The target is a virginiamycin B lyase family protein from Amycolatopsis methanolica, possibly a single domain of it: MSPPEGAVTHFALPTEKAAPVGITADDQAVWFVEIGAGQVGRVTPDGEVTEFPLPTAGSEPHGLAVLDDEVWVALETGKVATLRP

The starting binder is a nanobody, numbered sequentially rather than by an antibody scheme: EVQLVESGGGLVQPGGSLRLSCAASGFTFSLYNMAWFRQAPGKEREFVAESFTTDINEYGASVVGRFTMSRDDSKNTVYLQMNSLRAEDTAVYYCAARHASNTSGLFDYWGQGTLVTVSS

Backbone model:
């Protein structure tokens, strides 16, 4: 029996214990945050993962959004980080 | 000798815009995070924005969405575009710099400041 349509593909994150939480997408990729690693991640449909370390230790990124080709990330430190890929 | 020279401060009406500049010299600009802080009379100095040597910026919650920081490494200059200004944005704005390896929360160099007044 074939698996049902909509089969799941898994992509490993390069960082152990990354603990990904928030996720969003733009035209080209899926963006996510790794609260455990303090990073922003980007994965393409091909499965290519790029990770962008946030510069402040303990930033604890949670939510993110893409606006005008920038990724905006809410930090528990009371700041908002922006990343221009 | 390290210098950070702010310019662009002035008087502006609420809802207006202003662009601050900070010209830096005396250190390798590409190795330093650049930041803006502000201090209103009788208040503690407040973080406004930081441009990291990576392609990441951080903003304080009170200015996010209204202020945009940028840097031009070819001119050793950072900018703060301030839109939708409010009376509570009135302060002396300071440019500051710290080496990218400095994680202490303290900044290595400070400018003398430029006054921004938001008033009718």
């Amino acid at each position: 029996m074939s698996p049902p349509e909509g089969a799941v593909t898994h992509f490993a994150l390069p960082t152990e214990k990354a603990a990904p939480v928030g996720i969003t997408a733009d035209d080209q990729a899926v963006w996510f945050v790794e609260i455990g690693a303090g990073q922003v991640g980007r994965v393409t449909p091909d499965g290519e993962v790029t990770e962008f370390p946030l510069p402040t230790a303990g930033s604890e990124p949670h939510g993110l959004a893409v606006l005008d080709d920038e990724v905006w990330v809410a930090l528990e430190t009371g700041k908002v980080a922006t990343l221009r890929p | 000798e390290v210098q950070l020279v702010e310019s662009g401060g002035g008087l502006v009406q609420p809802g207006g815009s202003l662009r601050l500049s900070c010209a830096a010299s005396g250190f390798t600009f590409s190795l330093y995070n650049m930041a803006w802080f502000r201090q209103a009379p009788g208040k503690e100095r407040e973080f406004v924005a930081e441009s990291f040597t990576t392609d990441i910026n951080e903003y304080g919650a009170s200015v996010v969405g209204r202020f945009t920081m940028s840097r031009d490494d070819s001119k050793n200059t950072v900018y703060l575009q301030m839109n939708s200004l409010r009376a509570e944005d009135t302060a002396v704005y300071y440019c500051a710099a710290r080496h990218a390896s400095n994680t202490s929360g303290l900044f290595d160099y400070w400018g003398q400041g430029t006054l921004v007044t938001v008033s009718s």

The site comprises a target strand running from Gly78 to Leu83, followed by Arg84, and a neighboring loop that includes Leu54 to Ala57. The binder's CDR2 and adjoining framework lie along the strand, making backbone hydrogen bonds, while binder Phe52 and Ile56 rest on target Pro55. The structures are predictions, and every effect on binding is computed from them, not measured. Each variant is compared with its parent, the best design up to that point.

## Variant 1

Asn57Glu/Thr103Arg changes a CDR2 residue whose backbone bonds to that of target Thr82, and a CDR3 residue with no lasting contact. Predicted binding is essentially unchanged, and the starting design remains the parent. Glu57 keeps the bond, which needs no particular side chain, while Arg103 only grazes target Ala57.

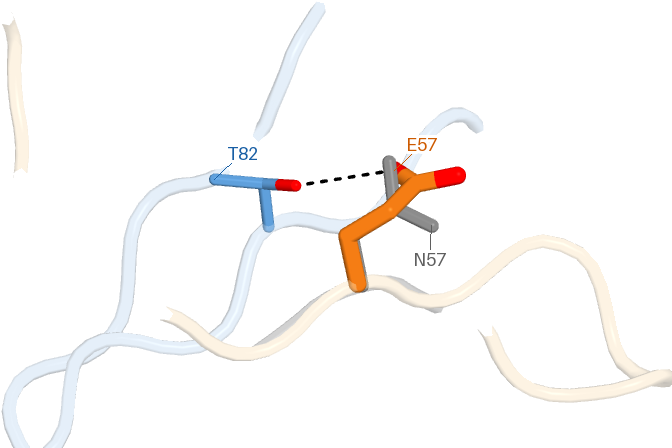
Asn57Glu beside target Thr82, with the old side chain gray, the new one orange and the target blue. In every panel, a dashed line is a polar contact in that particular model; the text follows the consensus of the predictions, so the two can differ.

## Variant 2

Asn57Glu/Tyr59His alters two positions along the strand. Binder Tyr59 makes a backbone bond with target Val80 and lays its ring against Thr82. The variant ranks about level with the parent and is not kept. Both positions retain their backbone bonds, but the smaller His59 leaves target Thr82, and binder Glu58 loses its hydrogen bond to target Thr56. Neither contact seems essential.

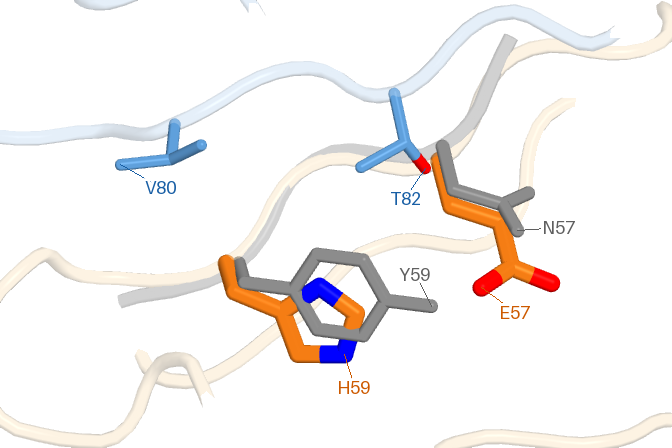
Tyr59His and Asn57Glu with target Val80 and Thr82.

## Variant 3

Tyr59His/Thr103Arg combines the change at the ring touching target Thr82 with the change at the uncontacted CDR3 position. Predicted affinity increases greatly, and this becomes the parent.

Arg103 now hydrogen-bonds to the backbone of target Leu54 and Pro55, lies against Pro55 and Ala57, and pairs its own backbone with Ala57. Arginine suits such a loop, offering a long chain for packing and donors for exposed carbonyls. Binder Arg98 gains a hydrogen bond to target Thr56 as Glu58 loses its own. Glu58 also stops packing against target Lys79, though their salt bridge persists, and binder Val64 leaves target Trp72.

Neither change helps when paired with Asn57Glu, so they appear to cooperate. Perhaps His59, still bonded to target Val80, lets the binder settle where CDR3 can reach the loop.

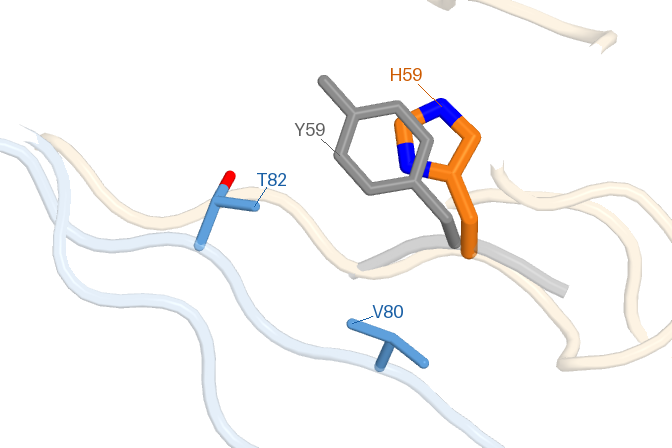
Tyr59His with target Val80 and Thr82.

## Variant 4

Glu58Val/Arg98Gln replaces the glutamate that forms a salt bridge with target Lys79 and touches Ala81, along with the arginine bonded to target Thr56. The pair is computed to be highly unfavorable and is dropped. No reliable binding mode emerges. Valine cannot pair with lysine's charge and glutamine has less reach than arginine, but their effects cannot be separated.

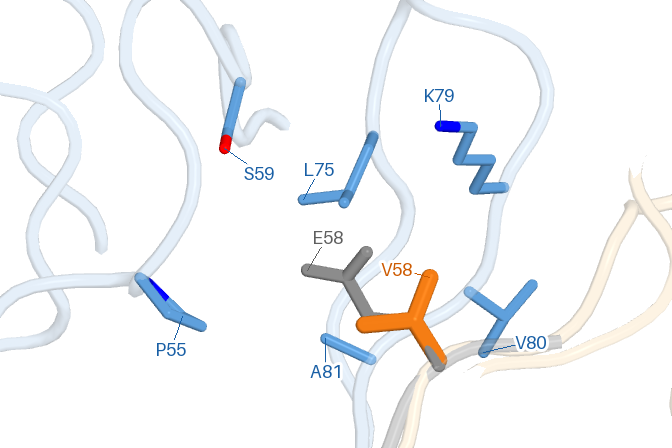
Glu58Val amid target Pro55, Leu75, Lys79 and Ala81.

## Variant 5

Tyr32Ser/Asn57Glu joins a CDR1 position that makes no persistent contact to the one paired with target Thr82. Predicted affinity hardly moves, so the parent stays. Ser32 is also out of contact, and Glu57 preserves the backbone bond, suggesting that neither original side chain contributes much.

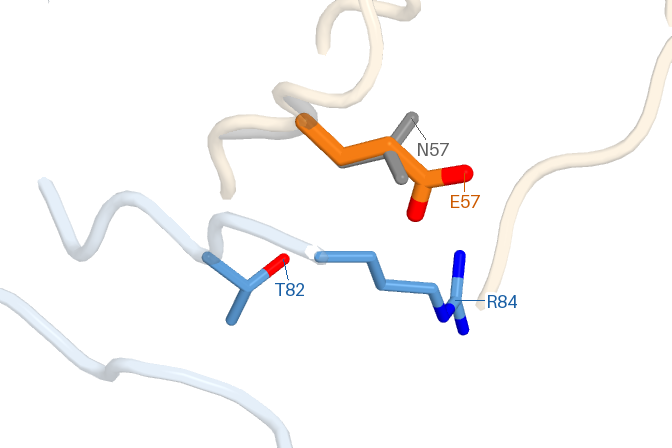
Asn57Glu near target Thr82 and Arg84.

## Variant 6

Asn57Glu/Ser104Asp puts acids at the position bonded to target Thr82 and at a CDR3 serine that brushes target Thr56. The result is computed to be neutral and is not carried forward. Glu57 holds the backbone bond, and Asp104 finds no regular partner, as might be expected at the rim of an interface.

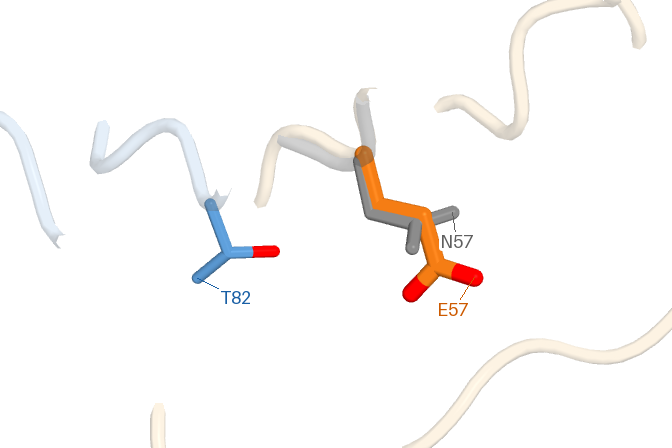
Asn57Glu next to target Thr82.

## Variant 7

Asn57Ser/Arg103Gln changes the partner of target Thr82 and the arginine spanning target Leu54, Pro55 and Ala57. This variant ranks far lower and is set aside.

Ser57 keeps its backbone bond, but Gln103 retains only a hydrogen bond to the backbone of target Pro55, and binder Arg98 releases target Thr56. New packing of binder Ile56 on target Leu54 and binder Val64 on target Trp72 does not compensate. Glutamine, shorter and with fewer donors, probably cannot hold the whole loop.

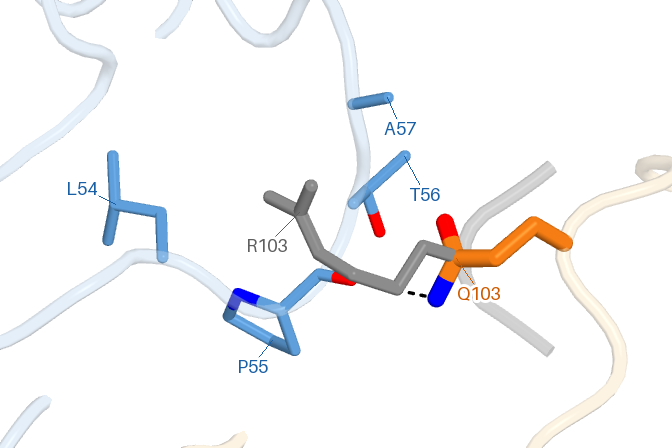
Arg103Gln beside target Leu54, Pro55, Thr56 and Ala57.

## Variant 8

Glu58Ile/Arg103Val puts branched hydrophobic residues in place of the salt-bridge partner of target Lys79 and the arginine on the target loop. Predicted binding is sharply reduced, and the parent is retained. The binder cannot be placed with confidence. Neither new side chain can hydrogen-bond, so polar anchors on both strand and loop are presumably lost together.

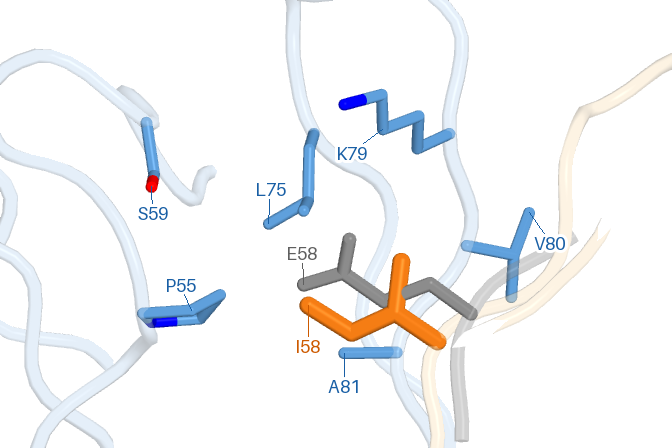
Glu58Ile among target Pro55, Leu75, Lys79 and Ala81.

## Variant 9

Asn57Gln/His59Tyr changes the residues whose backbones pair with target Thr82 and Val80, restoring the original tyrosine. Predicted affinity decreases steeply, and the variant is discarded.

Both backbone bonds survive, and several starting contacts return: binder Tyr59 with target Thr82, Glu58 with target Thr56, and Val64 with target Trp72. Meanwhile, binder Arg103 loses its bonds to target Leu54 and Ala57, and Arg98 its bond to target Thr56. Since position 57 tolerates glutamate, tyrosine is the likelier cause, apparently favoring an arrangement that keeps CDR3 from seating fully.

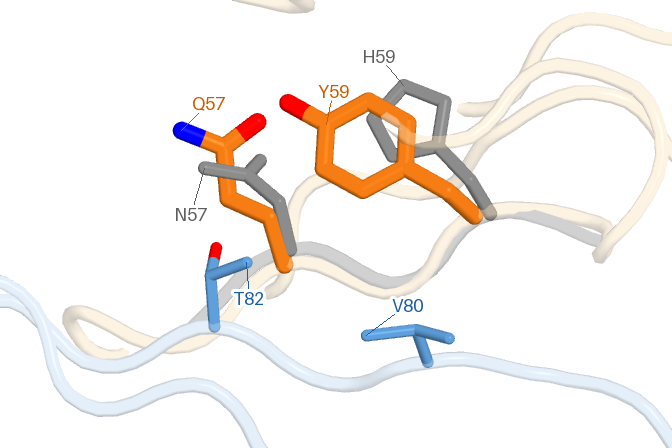
His59Tyr and Asn57Gln with target Val80 and Thr82.

## Variant 10

Asp55Gly/Arg103Thr removes a CDR2 side chain lying against target Arg84, where the two backbones also bond, and returns the loop-binding arginine to threonine. The combination is computed to be strongly unfavorable and is not kept.

Gly55 only skims target Thr82, Thr103 makes no lasting contact, and binder Arg98 loses target Thr56. Glycine may loosen the end of the strand pairing, while threonine seems too short to span the loop.

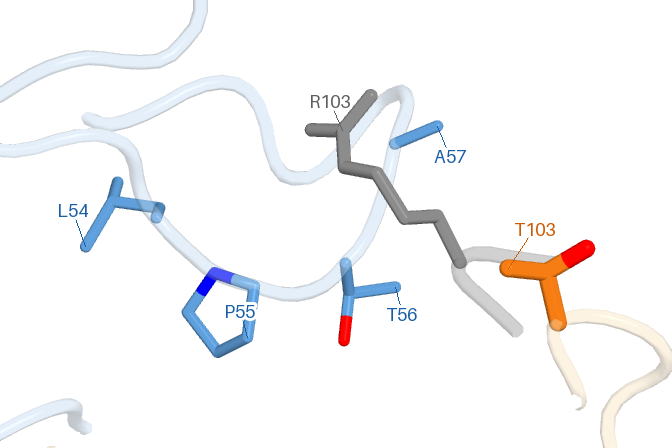
Arg103Thr with target Leu54, Pro55, Thr56 and Ala57.

## Variant 11

Phe52Leu/Asp55Thr/Ile56Val/Ser104Tyr makes four changes. In the parent, Phe52 and Ile56 cover target Pro55, Ile56 also meets target Leu83, Asp55 pairs with target Arg84, and Ser104 grazes target Thr56. The variant ranks much lower and is dropped. It has no dependable modelled position. Shrinking both residues over the target proline could weaken the hydrophobic patch, though no single change can be blamed.

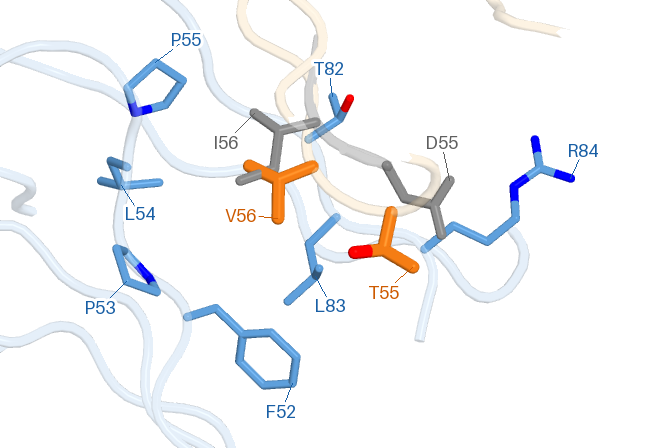
Ile56Val and Asp55Thr near target Pro55, Leu83 and Arg84.

## Variant 12

Asp55Arg/Ile56Val/Arg103Glu/Ser104Ala reverses the charges facing target Arg84 and the loop backbone. It also trims the isoleucine touching target Pro55 and Leu83, and the serine near target Thr56. Predicted binding is greatly reduced, leaving the parent in place.

Arg55 loses target Arg84, and Val56 keeps target Pro55 but not Leu83. Glu103 and Ala104 make no steady contact, and binder Arg98 loses its bond. Like charges may repel at Arg84, and glutamate cannot donate hydrogen bonds to the loop's carbonyls.

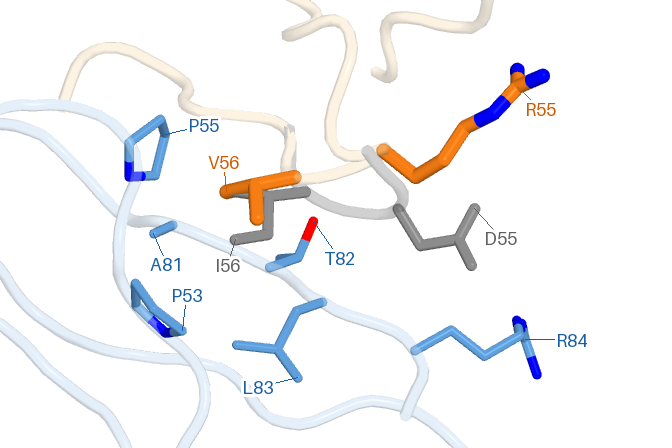
Ile56Val and Asp55Arg near target Pro55, Thr82, Leu83 and Arg84.

## Variant 13

Phe52Tyr/Asp55Tyr/Ile56Gln/Asn57Ser reworks CDR2 where it meets target Pro55 and the stretch from Thr82 to Arg84. Predicted affinity decreases markedly, and none of these changes is kept.

Both tyrosines preserve their predecessors' contacts, and Ser57 adds a hydrogen bond to target Thr82. However, Gln56 keeps only target Leu83, and binder Arg103 loses its bond to target Pro55, although new packing forms around the loop. A polar residue may suit the hydrophobic patch poorly, but the contacts only partly explain so large a drop.

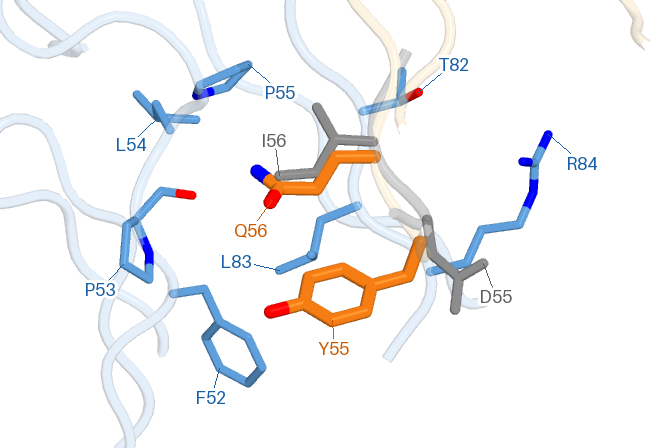
Ile56Gln and Asp55Tyr near target Pro55, Leu83 and Arg84.

## Variant 14

Thr54Val/Asp55Pro/Asn57Glu/Ser104Asp changes two residues that lightly touch target Pro55 and Thr56 (binder Thr54 and Ser104), and two whose backbones bond to target Arg84 and Thr82. Predicted binding is improved, and this variant becomes the parent.

The light contacts and backbone bonds persist, while the binder's new proline gives up packing on target Arg84. No added contact explains the gain. Asn57Glu/Ser104Asp is neutral in variant 6, which points toward Val54 or the proline, perhaps through stiffening CDR2 in a shape suited to pairing.

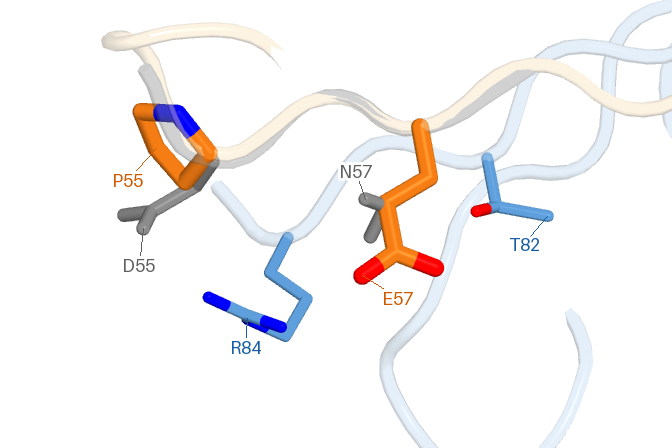
Asp55Pro and Asn57Glu with target Thr82 and Arg84.

## Variant 15

Arg98His/Arg103Ile replaces both CDR3 arginines, one bonded to target Thr56 and the other to target Leu54, Pro55 and Ala57. The variant ranks lower and is not adopted.

His98 falls out of contact, and Ile103 keeps only the packing and backbone bond with target Ala57. Binder Glu58 newly touches target Leu75, but this apparently cannot offset the missing side-chain hydrogen bonds.

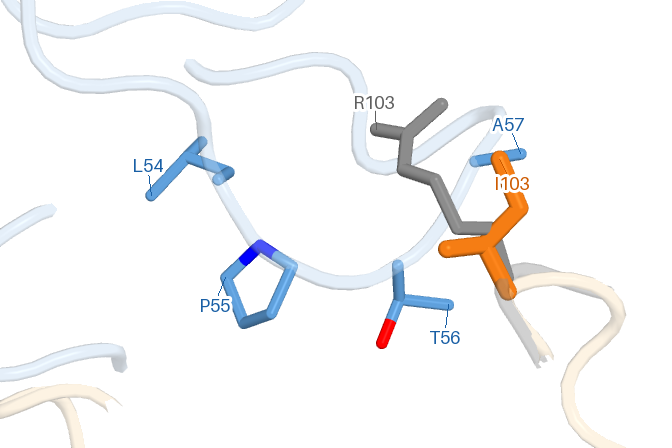
Arg103Ile beside target Leu54, Pro55, Thr56 and Ala57.

## Variant 16

Ile56Leu/Arg98Lys/Arg103Val/Gly105Ala changes the residue against target Pro55 and Leu83, both loop-binding arginines, and a glycine skimming target Thr56. Together they are computed to be unfavorable, so the parent stands.

Leu56 keeps both hydrophobic contacts, and binder Glu57 gains a salt bridge with target Arg84. Yet Lys98 merely brushes target Thr56, Val103 holds only target Ala57, and Ala105 has no stable contact. The weakened hold on the loop is the likely cost, and positive charge at 98 does not by itself preserve the bond.

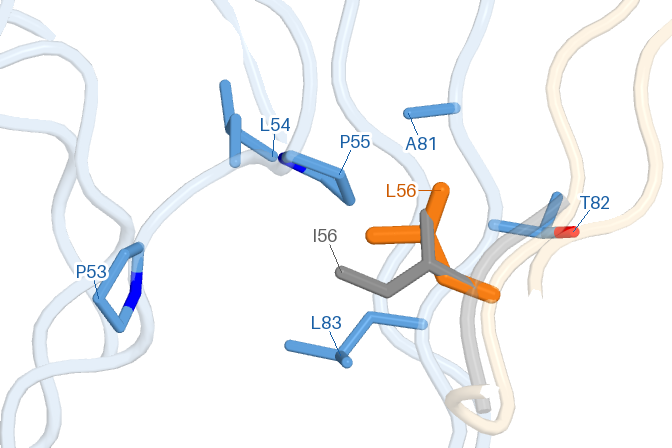
Ile56Leu near target Pro55 and Leu83.

## Variant 17

His59Tyr/Arg103Pro changes the histidine paired with target Val80 and the arginine that lies along the loop. Predicted affinity decreases, and the variant is left behind.

Tyr59 regains target Thr82, while Pro103 only rests against target Pro55. Binder Glu58 again replaces Arg98 as the hydrogen-bond partner of target Thr56, and binder Phe52 and Glu57 add contacts. These probably cannot make up for proline, which has no donor in either side chain or backbone.

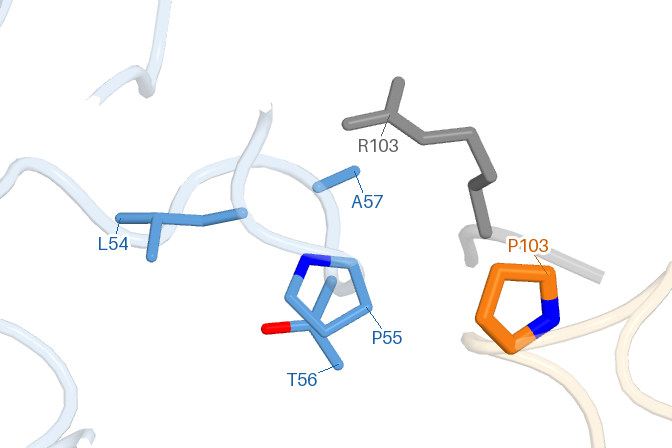
Arg103Pro with target Leu54, Pro55, Thr56 and Ala57.

## Variant 18

His59Asp/Arg103Phe/Asp104Tyr/Gly105Leu puts an acid opposite target Val80 and bulky side chains in place of the loop-binding arginine and two neighbors that graze target Thr56. Predicted binding is severely reduced, and the changes are rejected. No convincing complex is modelled. Lost hydrogen bonds and crowding at the loop are both plausible causes.

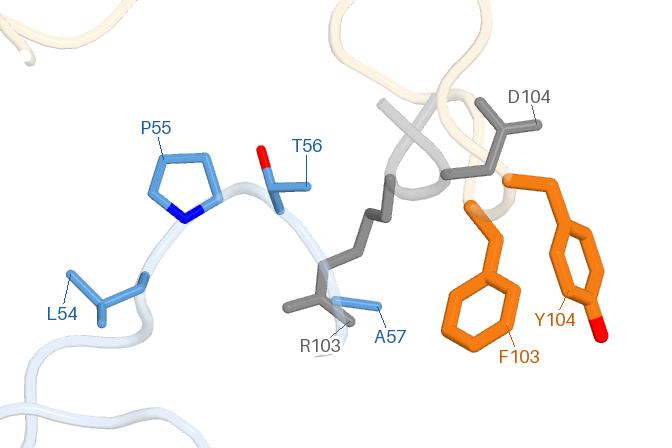
Arg103Phe and Asp104Tyr, laid onto the parent's pose, beside target Leu54, Pro55, Thr56 and Ala57.

## What the target favors

The best design overall is variant 14, which carries Thr54Val/Asp55Pro/Asn57Glu/Tyr59His/Thr103Arg/Ser104Asp. It ranks far above the start, and its predicted interface is moderately confident.

Its sequence is: EVQLVESGGGLVQPGGSLRLSCAASGFTFSLYNMAWFRQAPGKEREFVAESFTVPIEEHGASVVGRFTMSRDDSKNTVYLQMNSLRAEDTAVYYCAARHASNRDGLFDYWGQGTLVTVSS

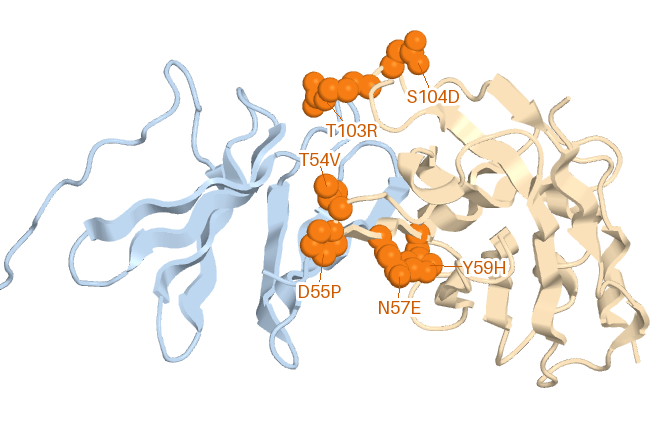
The whole final complex, with the target pale blue, the binder pale orange and side chains that differ from the start as orange spheres.

The predictions favor a binder that holds strand and loop together. Binder positions 55, 57, 59 and 61 pair backbones with target Arg84, Thr82, Val80 and Gly78. Position 57 accepts asparagine or glutamate, proline fits at 55, and histidine is preferred to tyrosine at 59 when Arg103 is present. An acid at 58 complements target Lys79. Hydrophobic residues of sufficient size at 52 and 56 cover target Pro55 and Leu83, supported by framework Phe47 and Val64 against target Lys79 and Val80.

On the loop, the predictions favor long hydrogen-bond donors: Arg103 for the backbone of target Leu54 and Pro55, and Arg98 for target Thr56. They argue against replacing either arginine, making position 58 hydrophobic, shrinking the patch over target Pro55 or making it polar, and adding bulk at 104 and 105, although each of these is tested only alongside other changes.